Q: What is the target?

A: A MarR-family DNA-binding transcriptional regulator from Eubacteriales. The binder is a nanobody. All structures and binding effects here are computed predictions, not measurements, and may be mistaken.

Q: The sequences are these.

Target: MKGDANMTEKGNQQFIFGIIFLLANKLQLLGDKVTGEITLKQWFLLNILSQMEEEFPNYNDIAGAVGTSRQNVSKMISALNKKGMVELKPSETDQRAIYVTLTQKSLKYFESKDDAGNLLLDKLFAGFSTEETEQIAFLLGRILQNAEICLKEDK

Starting nanobody, numbered sequentially along the chain: QVQLQESGGGLVQPGGSLTLSCAASGYTFSNYNMGWFRQAPGKENEGVAAISAGNGRTTYADSVKGRFTISRDNAKDTVYLRMNSLKPEDTAIYYCASFGGGARRWIFGYYWGQGTQVTVSS

Predicted starting complex, target first:
Amino acid sequence: MKGDANMTEKGNQQFIFGIIFLLANKLQLLGDKVTGEITLKQWFLLNILSQMEEEFPNYNDIAGAVGTSRQNVSKMISALNKKGMVELKPSETDQRAIYVTLTQKSLKYFESKDDAGNLLLDKLFAGFSTEETEQIAFLLGRILQNAEICLKEDK
Amino acid sequence: QVQLQESGGGLVQPGGSLTLSCAASGYTFSNYNMGWFRQAPGKENEGVAAISAGNGRTTYADSVKGRFTISRDNAKDTVYLRMNSLKPEDTAIYYCASFGGGARRWIFGYYWGQGTQVTVSS
Repeated sequence: MKGDANMTEKGNQQFIFGIIFLLANKLQLLGDKVTGEITLKQWFLLNILSQMEEEFPNYNDIAGAVGTSRQNVSKMISALNKKGMVELKPSETDQRAIYVTLTQKSLKYFESKDDAGNLLLDKLFAGFSTEETEQIAFLLGRILQNAEICLKEDK
Repeated sequence: QVQLQESGGGLVQPGGSLTLSCAASGYTFSNYNMGWFRQAPGKENEGVAAISAGNGRTTYADSVKGRFTISRDNAKDTVYLRMNSLKPEDTAIYYCASFGGGARRWIFGYYWGQGTQVTVSS
């Protein structure tokens, strides 16, 4: 009796775990079409950077905020710098530190993509109620929180 | 740096009331959905209540509906959980959390606090 319920529940957990990977891949393909000259992942990094409280974040600050490695951040920042979306500047107070700032081109880029991004969201969530989207947001947040706890325990 | 600090926990008798507070700093609080969740000893995390950034819509777990009320004060960067008719099964560490919800912004931050203990003794 308990074994049967536990097997069904495990199946749902396995499905959710796996489908998040598939969804991420599909969203990458859809998002890349919307973002144009940069990839969706580069756009994600720019969004995070634009909302960071640090006035001059370094690579470690950005990696922590994005949830990825410093190496991956470095590669994405290099690509964005070549496209004129970010600048690398030495700190005036710590000459060994290199900080990342947004350019005017990136700020204009965000404005140019607002409508297309919202249109994509309208399509992705077509037929969803407000209650459903709120539930999904909180449930995903809870899973992410549990993942963060697990990552800290392995340290 | 973003911080969420819970307070207001403590020991209370069954049937009693308690109000938890969660003070936020280091980010634009009014852009974020806020929620409370709890973890009892030996149990999994449970979502308790949530309040949306834009319209202030609230949702509650079935186990607390009618007893708990979530509210927020954007001027003080604070979210509250008023808990009435407390039961021994409400004993847990209570955490606040925030998730992005701004209307015209792509906000991906999520944060959670250190927790505050609520003990309903009987």

Where is the site?

A: On the target's helices, spanning W43 to M52, D114 to L121, and T130 to K152. It mixes aromatic and aliphatic side chains with polar and charged ones. Each mutant is compared with the template, the best nanobody so far.

Q: What does N31S+M34V+F99R+I107T do to the starting nanobody?

A: Predicted binding is much weaker, and no reliable pose emerges. Of these positions, only F99 in CDR3 has a firm contact, against the target's F138. A charged arginine plausibly suits that aromatic surface poorly, though the other substitutions may contribute.

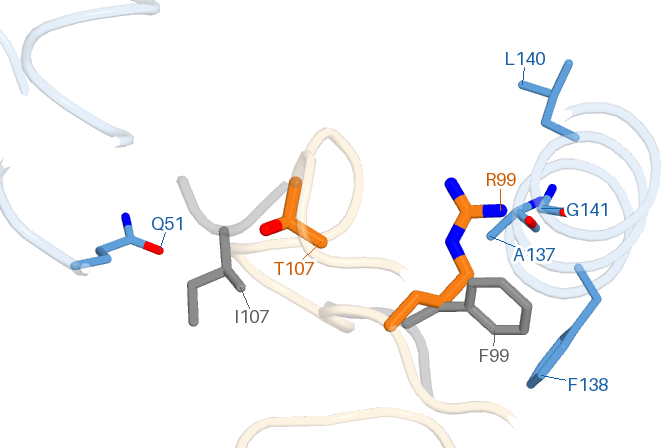
F99R and I107T, laid onto the earlier pose near target Q51 and F138, with old side chains gray, new ones orange and target residues blue. Dashes in these pictures mark polar contacts in a single prediction; the text follows the consensus of the predictions, so the two can differ.

Q: And A50V+F99I+G109F?

A: It is expected to hurt badly. The nanobody's A50, in CDR2, and F99 both rest on target F138, while G109 in CDR3 has no lasting contact. All the replacements are hydrophobic, but without a trustworthy pose the cause stays unclear.

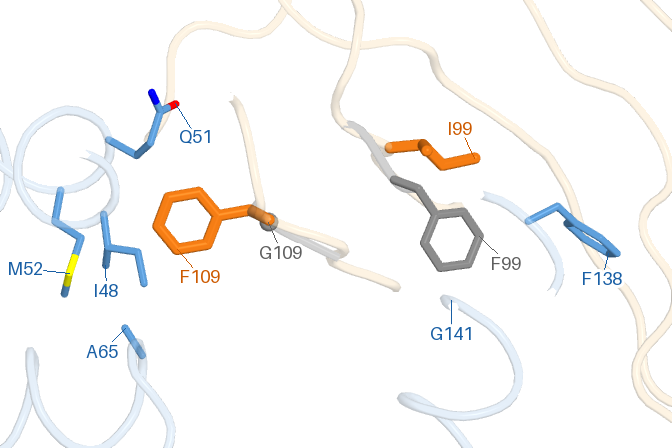
F99I and G109F with target I48, Q51, M52 and F138.

Q: What about M34N+A50V+F99I?

A: Predicted affinity increases, and this becomes the template. V50 and I99 keep target F138 and add E134 and A137 respectively, while N34 in CDR1 grazes F138. The framework trades some contacts: F37 leaves target Q145, and W112 exchanges I149 for R142. Branched side chains seem to fit here, but the previous mutant shares both, so their value depends on the accompanying substitutions.

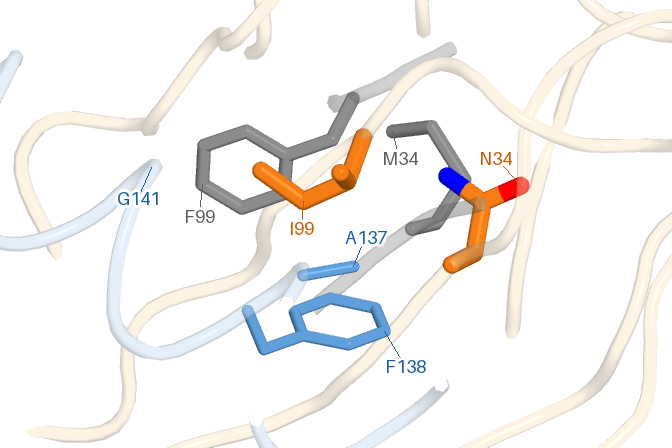
F99I and M34N with target A137, F138 and G141.

Q: How does A103K+I107N+G109F in CDR3 fare?

A: Predicted binding is about unchanged, so the template stays. F109 lies against target I48, Q51 and M52, which glycine cannot reach, and the nanobody's R104 and R105 gain hydrogen bonds to Q51. K103 finds no partner and N107 only skims Q51. I99 loses target A137, which may offset the gains.

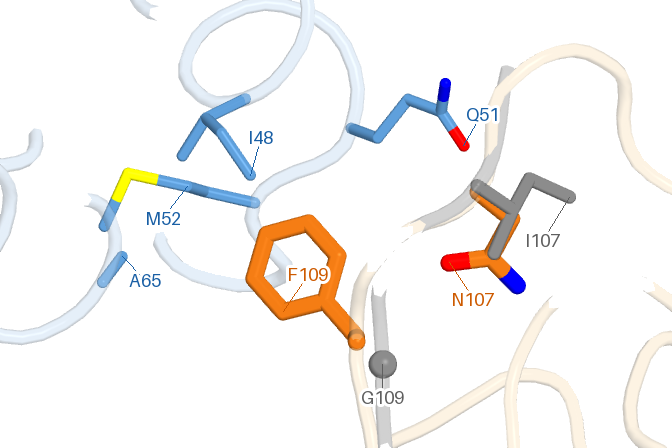
G109F and I107N with target I48, Q51 and M52.

Q: What happens with Y27N+I99T+F108V?

A: It comes out far behind in the prediction, with no dependable pose. Y27 in CDR1 has no steady partner, but I99 covers target A137 and F138, and F108 in CDR3 covers W43, F44 and I48. Smaller side chains probably leave both hydrophobic patches underfilled.

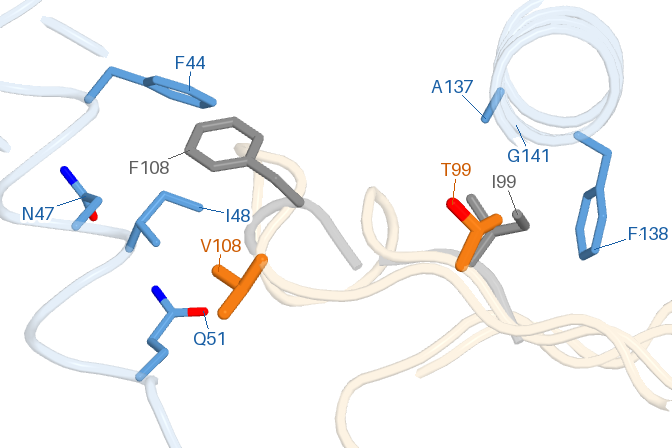
F108V and I99T, laid onto the earlier pose near target F44, I48, A137 and F138.

Q: And T59H+I99Y+I107L?

A: This is predicted to weaken binding. H59 in CDR2 preserves threonine's hydrogen bond to target E134, Y99 keeps A137 and F138, and L107 settles against Q51. However, the pose shifts, perhaps to accommodate tyrosine's bulk. The nanobody's Y110 swaps target E148 for hydrogen bonds to G141 and Q145, and W112 leaves R142.

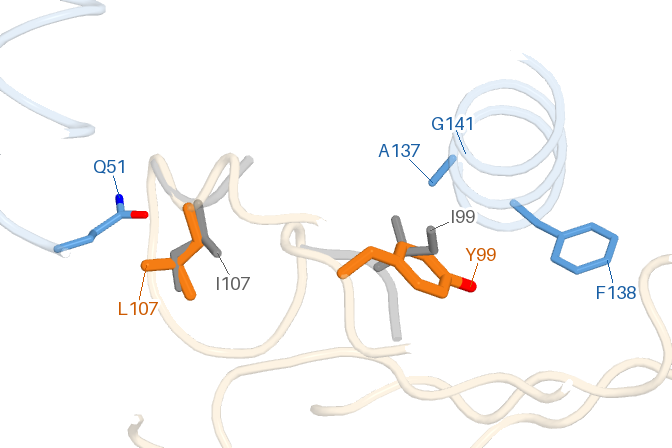
I99Y and I107L with target Q51, A137 and F138.

Q: What does V50Y+W106M+I107E do?

A: Predicted affinity drops sharply, and the pose is unresolved. The template's W106, in CDR3, lies against target W43 and L121, with a backbone hydrogen bond to Q51. Methionine lacks its broad ring, tyrosine at 50 may crowd target F138, and glutamate adds a charge near Q51. Any could be responsible.

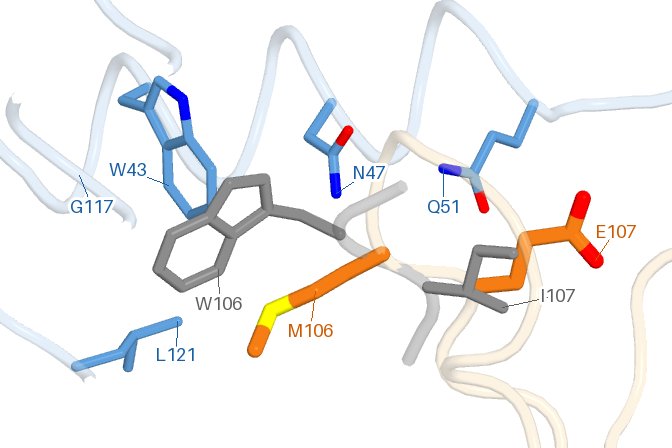
W106M and I107E with target W43, Q51 and L121.

Q: How about T28S+N33T+T59N+Y110F?

A: It is expected to hurt. In CDR1, S28 remains out of contact and T33 still meets target F138. N59 loses threonine's hydrogen bond to target E134. In CDR3, F110 lacks the hydroxyl that bonds to target E148, and rests on G141 instead of L144, Q145 and E148. These losses are a plausible cause.

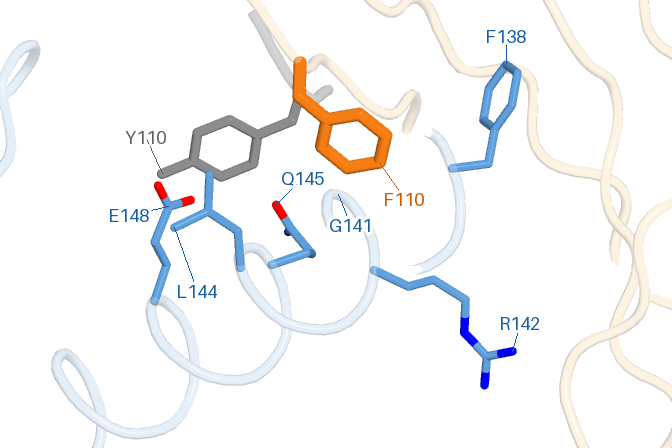
Y110F with target G141, L144, Q145 and E148.

Q: And Y27S+S52A+I107V?

A: The prediction is essentially level, and the template stands. The nanobody's position 27 stays away from the target, 52 in CDR2 still brushes target E134, and 107 still brushes Q51. Such marginal contacts seem to tolerate smaller side chains.

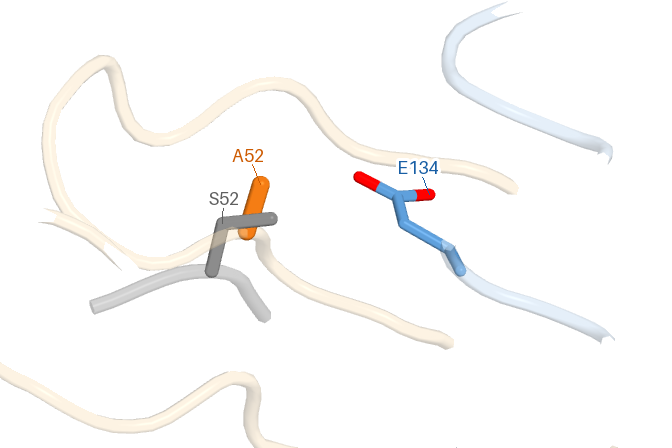
S52A with target E134.

Q: What about Y27I+I51Y+I107N?

A: It comes out ahead in the prediction and becomes the template. The contacts do not explain why. The nanobody's positions 27 and 51, in CDR1 and CDR2, have no steady partner before or after, and N107 grazes target Q51 just as isoleucine does. An effect on loop shape is possible.

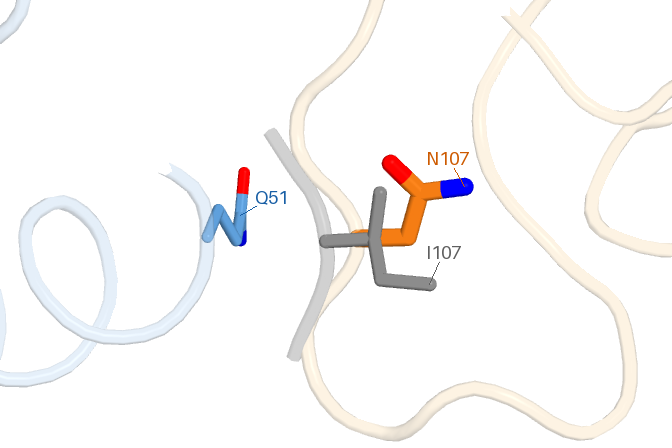
I107N with target Q51.

Q: How does N34S+S52D+R104I+F108Y compare?

A: Predicted binding is far weaker. In this template S52 hydrogen-bonds to target E134, and aspartate replaces that bond with a likely repulsion between negative charges. Y108 keeps target F44 and I48 but loses W43 and N47. Positions 34 and 104 touch only lightly either way.

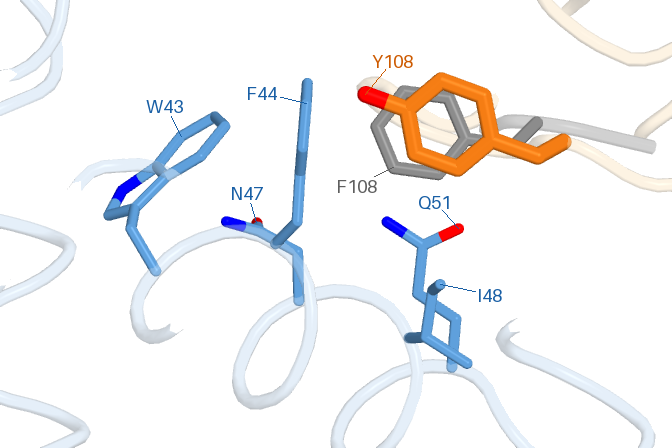
F108Y with target W43, F44, N47 and I48.

Q: And N34Y+R57H+N107H?

A: Predicted affinity decreases. R57 in CDR2 forms a salt bridge with target E134, which the shorter, mostly neutral histidine does not replace. The nanobody's S52 also loses E134, and N33 leaves F138, which Y34 only skims. H107 gains a hydrogen bond to target Q51, apparently too little to compensate.

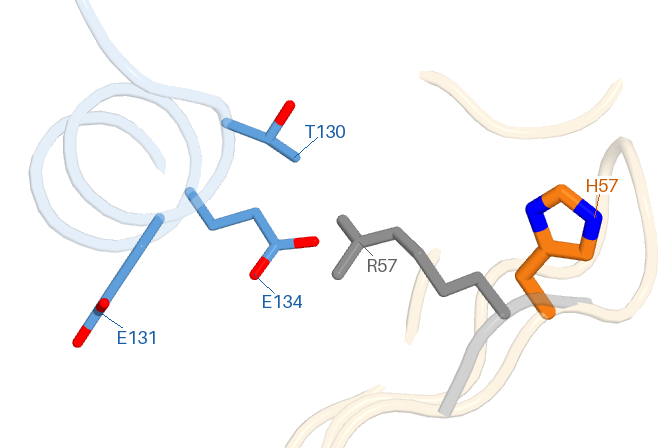
R57H with target T130, E131 and E134.

Q: What does S52H+T59S+I99L do?

A: It falls behind in the prediction. H52 leans on target E134 without serine's hydrogen bond, and position 59 has no steady contact either way. L99 keeps target F138 but trades A137 for G141, while the nanobody's A97 leaves F138. Despite framework gains at target R142, this suggests that side-chain shape matters as well as hydrophobicity.

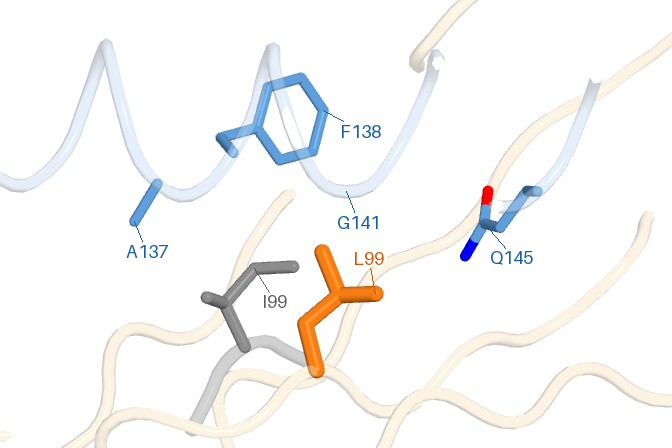
I99L with target A137, F138 and G141.

Q: How about A53G+G54I+G109F+Y110W?

A: This is predicted to strengthen binding, and it becomes the template. F109 adds a hydrophobic face against target I48, Q51 and M52. W110 keeps L144 but gives up G141 and the hydrogen bond to E148. In CDR2, G53 has no partner and I54 just reaches target T130. The added packing may help, but G109F also appears in mutants with no predicted gain, so it cannot take sole credit.

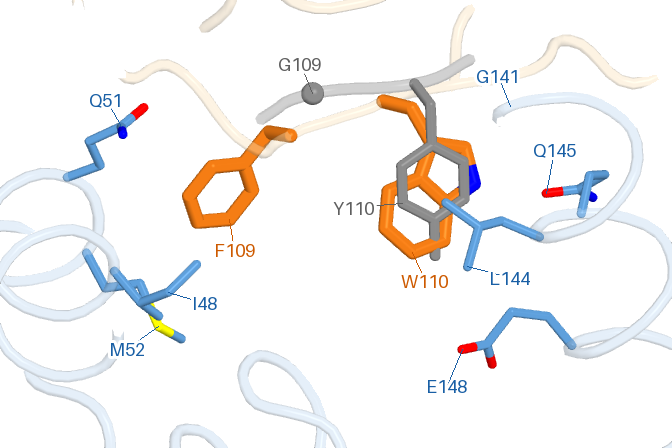
Y110W and G109F with target I48, Q51, M52 and L144.

Q: And N34W+N107H+F108L+W110Y?

A: It is expected to hurt greatly, and no convincing pose forms. Leucine removes the ring that spans target W43, F44, N47 and I48, while tryptophan at 34 may crowd F138. H107 and Y110 both occur in mutants with defined poses, making them less likely culprits.

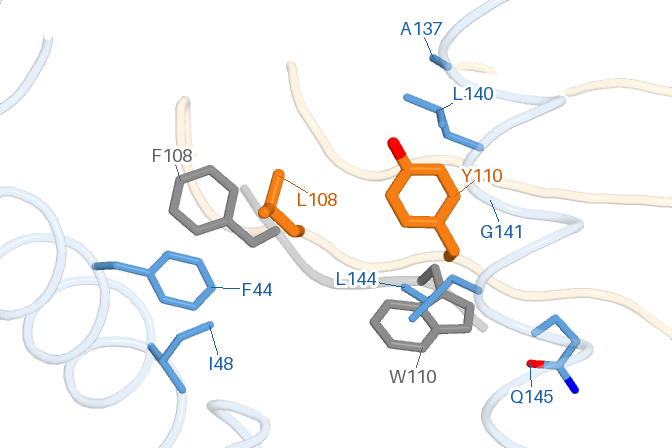
F108L and W110Y with target F44, I48 and L144.

Q: What happens with V50L+R105K+F108Y+F109R?

A: Predicted binding is weaker. L50 keeps target F138, and K105 preserves arginine's salt bridge with D114. R109 gains a salt bridge with target E55, and Y108 a backbone hydrogen bond to Q51, but both lose I48. Uncovering that hydrophobic residue may outweigh the new polar contacts.

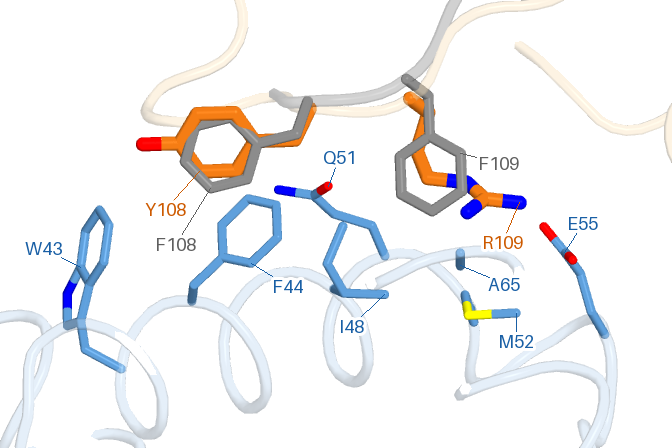
F108Y and F109R with target F44, I48, Q51 and E55.

Q: What about S52Y+F109T+W110V?

A: Predicted affinity falls steeply. Y52 rests on target E134 but loses the hydrogen bond. The small T109 only skims target I48 and Q51 and misses M52. V110 retains L144, though with less surface to offer, and I99 loses A137. The cost probably comes from several places.

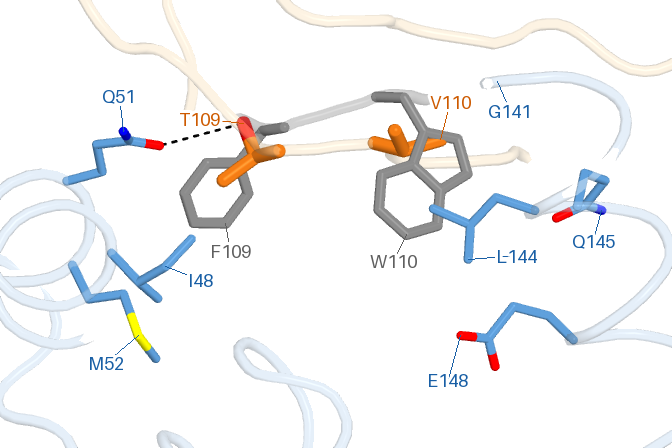
F109T and W110V with target I48, Q51, M52 and L144.

Q: And V50A+I99W+W110Y?

A: It comes out far behind in the prediction. A50 and W99 still meet target F138, but W99 loses A137, and Y110 moves from L144 to G141 and Q145. The pose shifts, taking the nanobody's N33 off F138 and its N45 and W112 off R142. Tryptophan may be too bulky at 99.

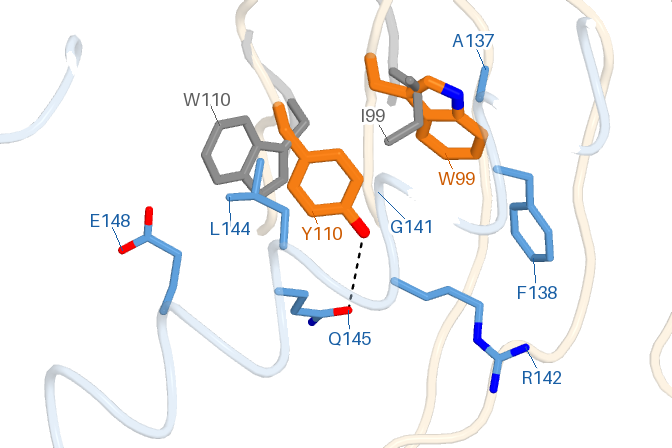
W110Y and I99W with target A137, F138, G141 and L144.

Q: Which design is best overall?

A: The template carrying Y27I+M34N+A50V+I51Y+A53G+G54I+F99I+I107N+G109F+Y110W. Its predicted binding is much stronger than the starting nanobody's, and its modelled interface is confident.

Final sequence: QVQLQESGGGLVQPGGSLTLSCAASGITFSNYNNGWFRQAPGKENEGVAVYSGINGRTTYADSVKGRFTISRDNAKDTVYLRMNSLKPEDTAIYYCASIGGGARRWNFFWYWGQGTQVTVSS

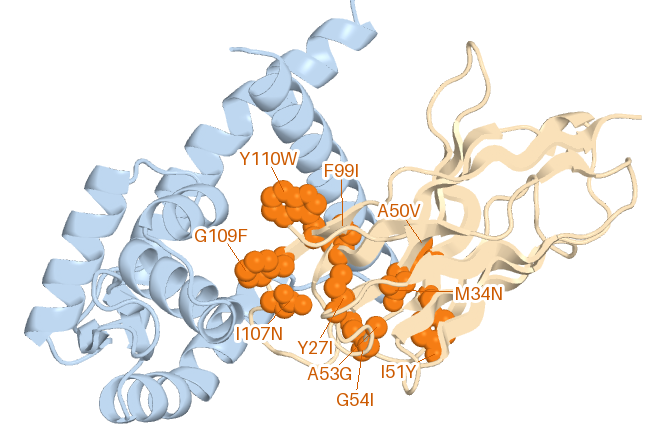
The final complex, with the target pale blue, the binder pale orange and side chains that differ from the start as orange spheres.

Q: What does this target want from a binder?

A: The predictions favor covering two hydrophobic patches, though substitutions come in groups and individual roles are inferred. Around target F138 and A137, they favor compact, branched V50 and I99, supported by the nanobody's N33, F37 and A97. Across target W43, F44, I48, M52 and L121, they favor the aromatic rings of W106, F108 and F109. Nearby, the nanobody's W110 covers target L144, and W112 meets R142 and Q145.

At the edges, target E134 suits a small hydrogen-bond donor such as S52, with arginine kept at 57, while target D114 pairs with a positive side chain at 105. The predictions argue against a negative charge beside E134, a charged or oversized residue at 99, and the loss of aromatic rings at 106, 108 or 109.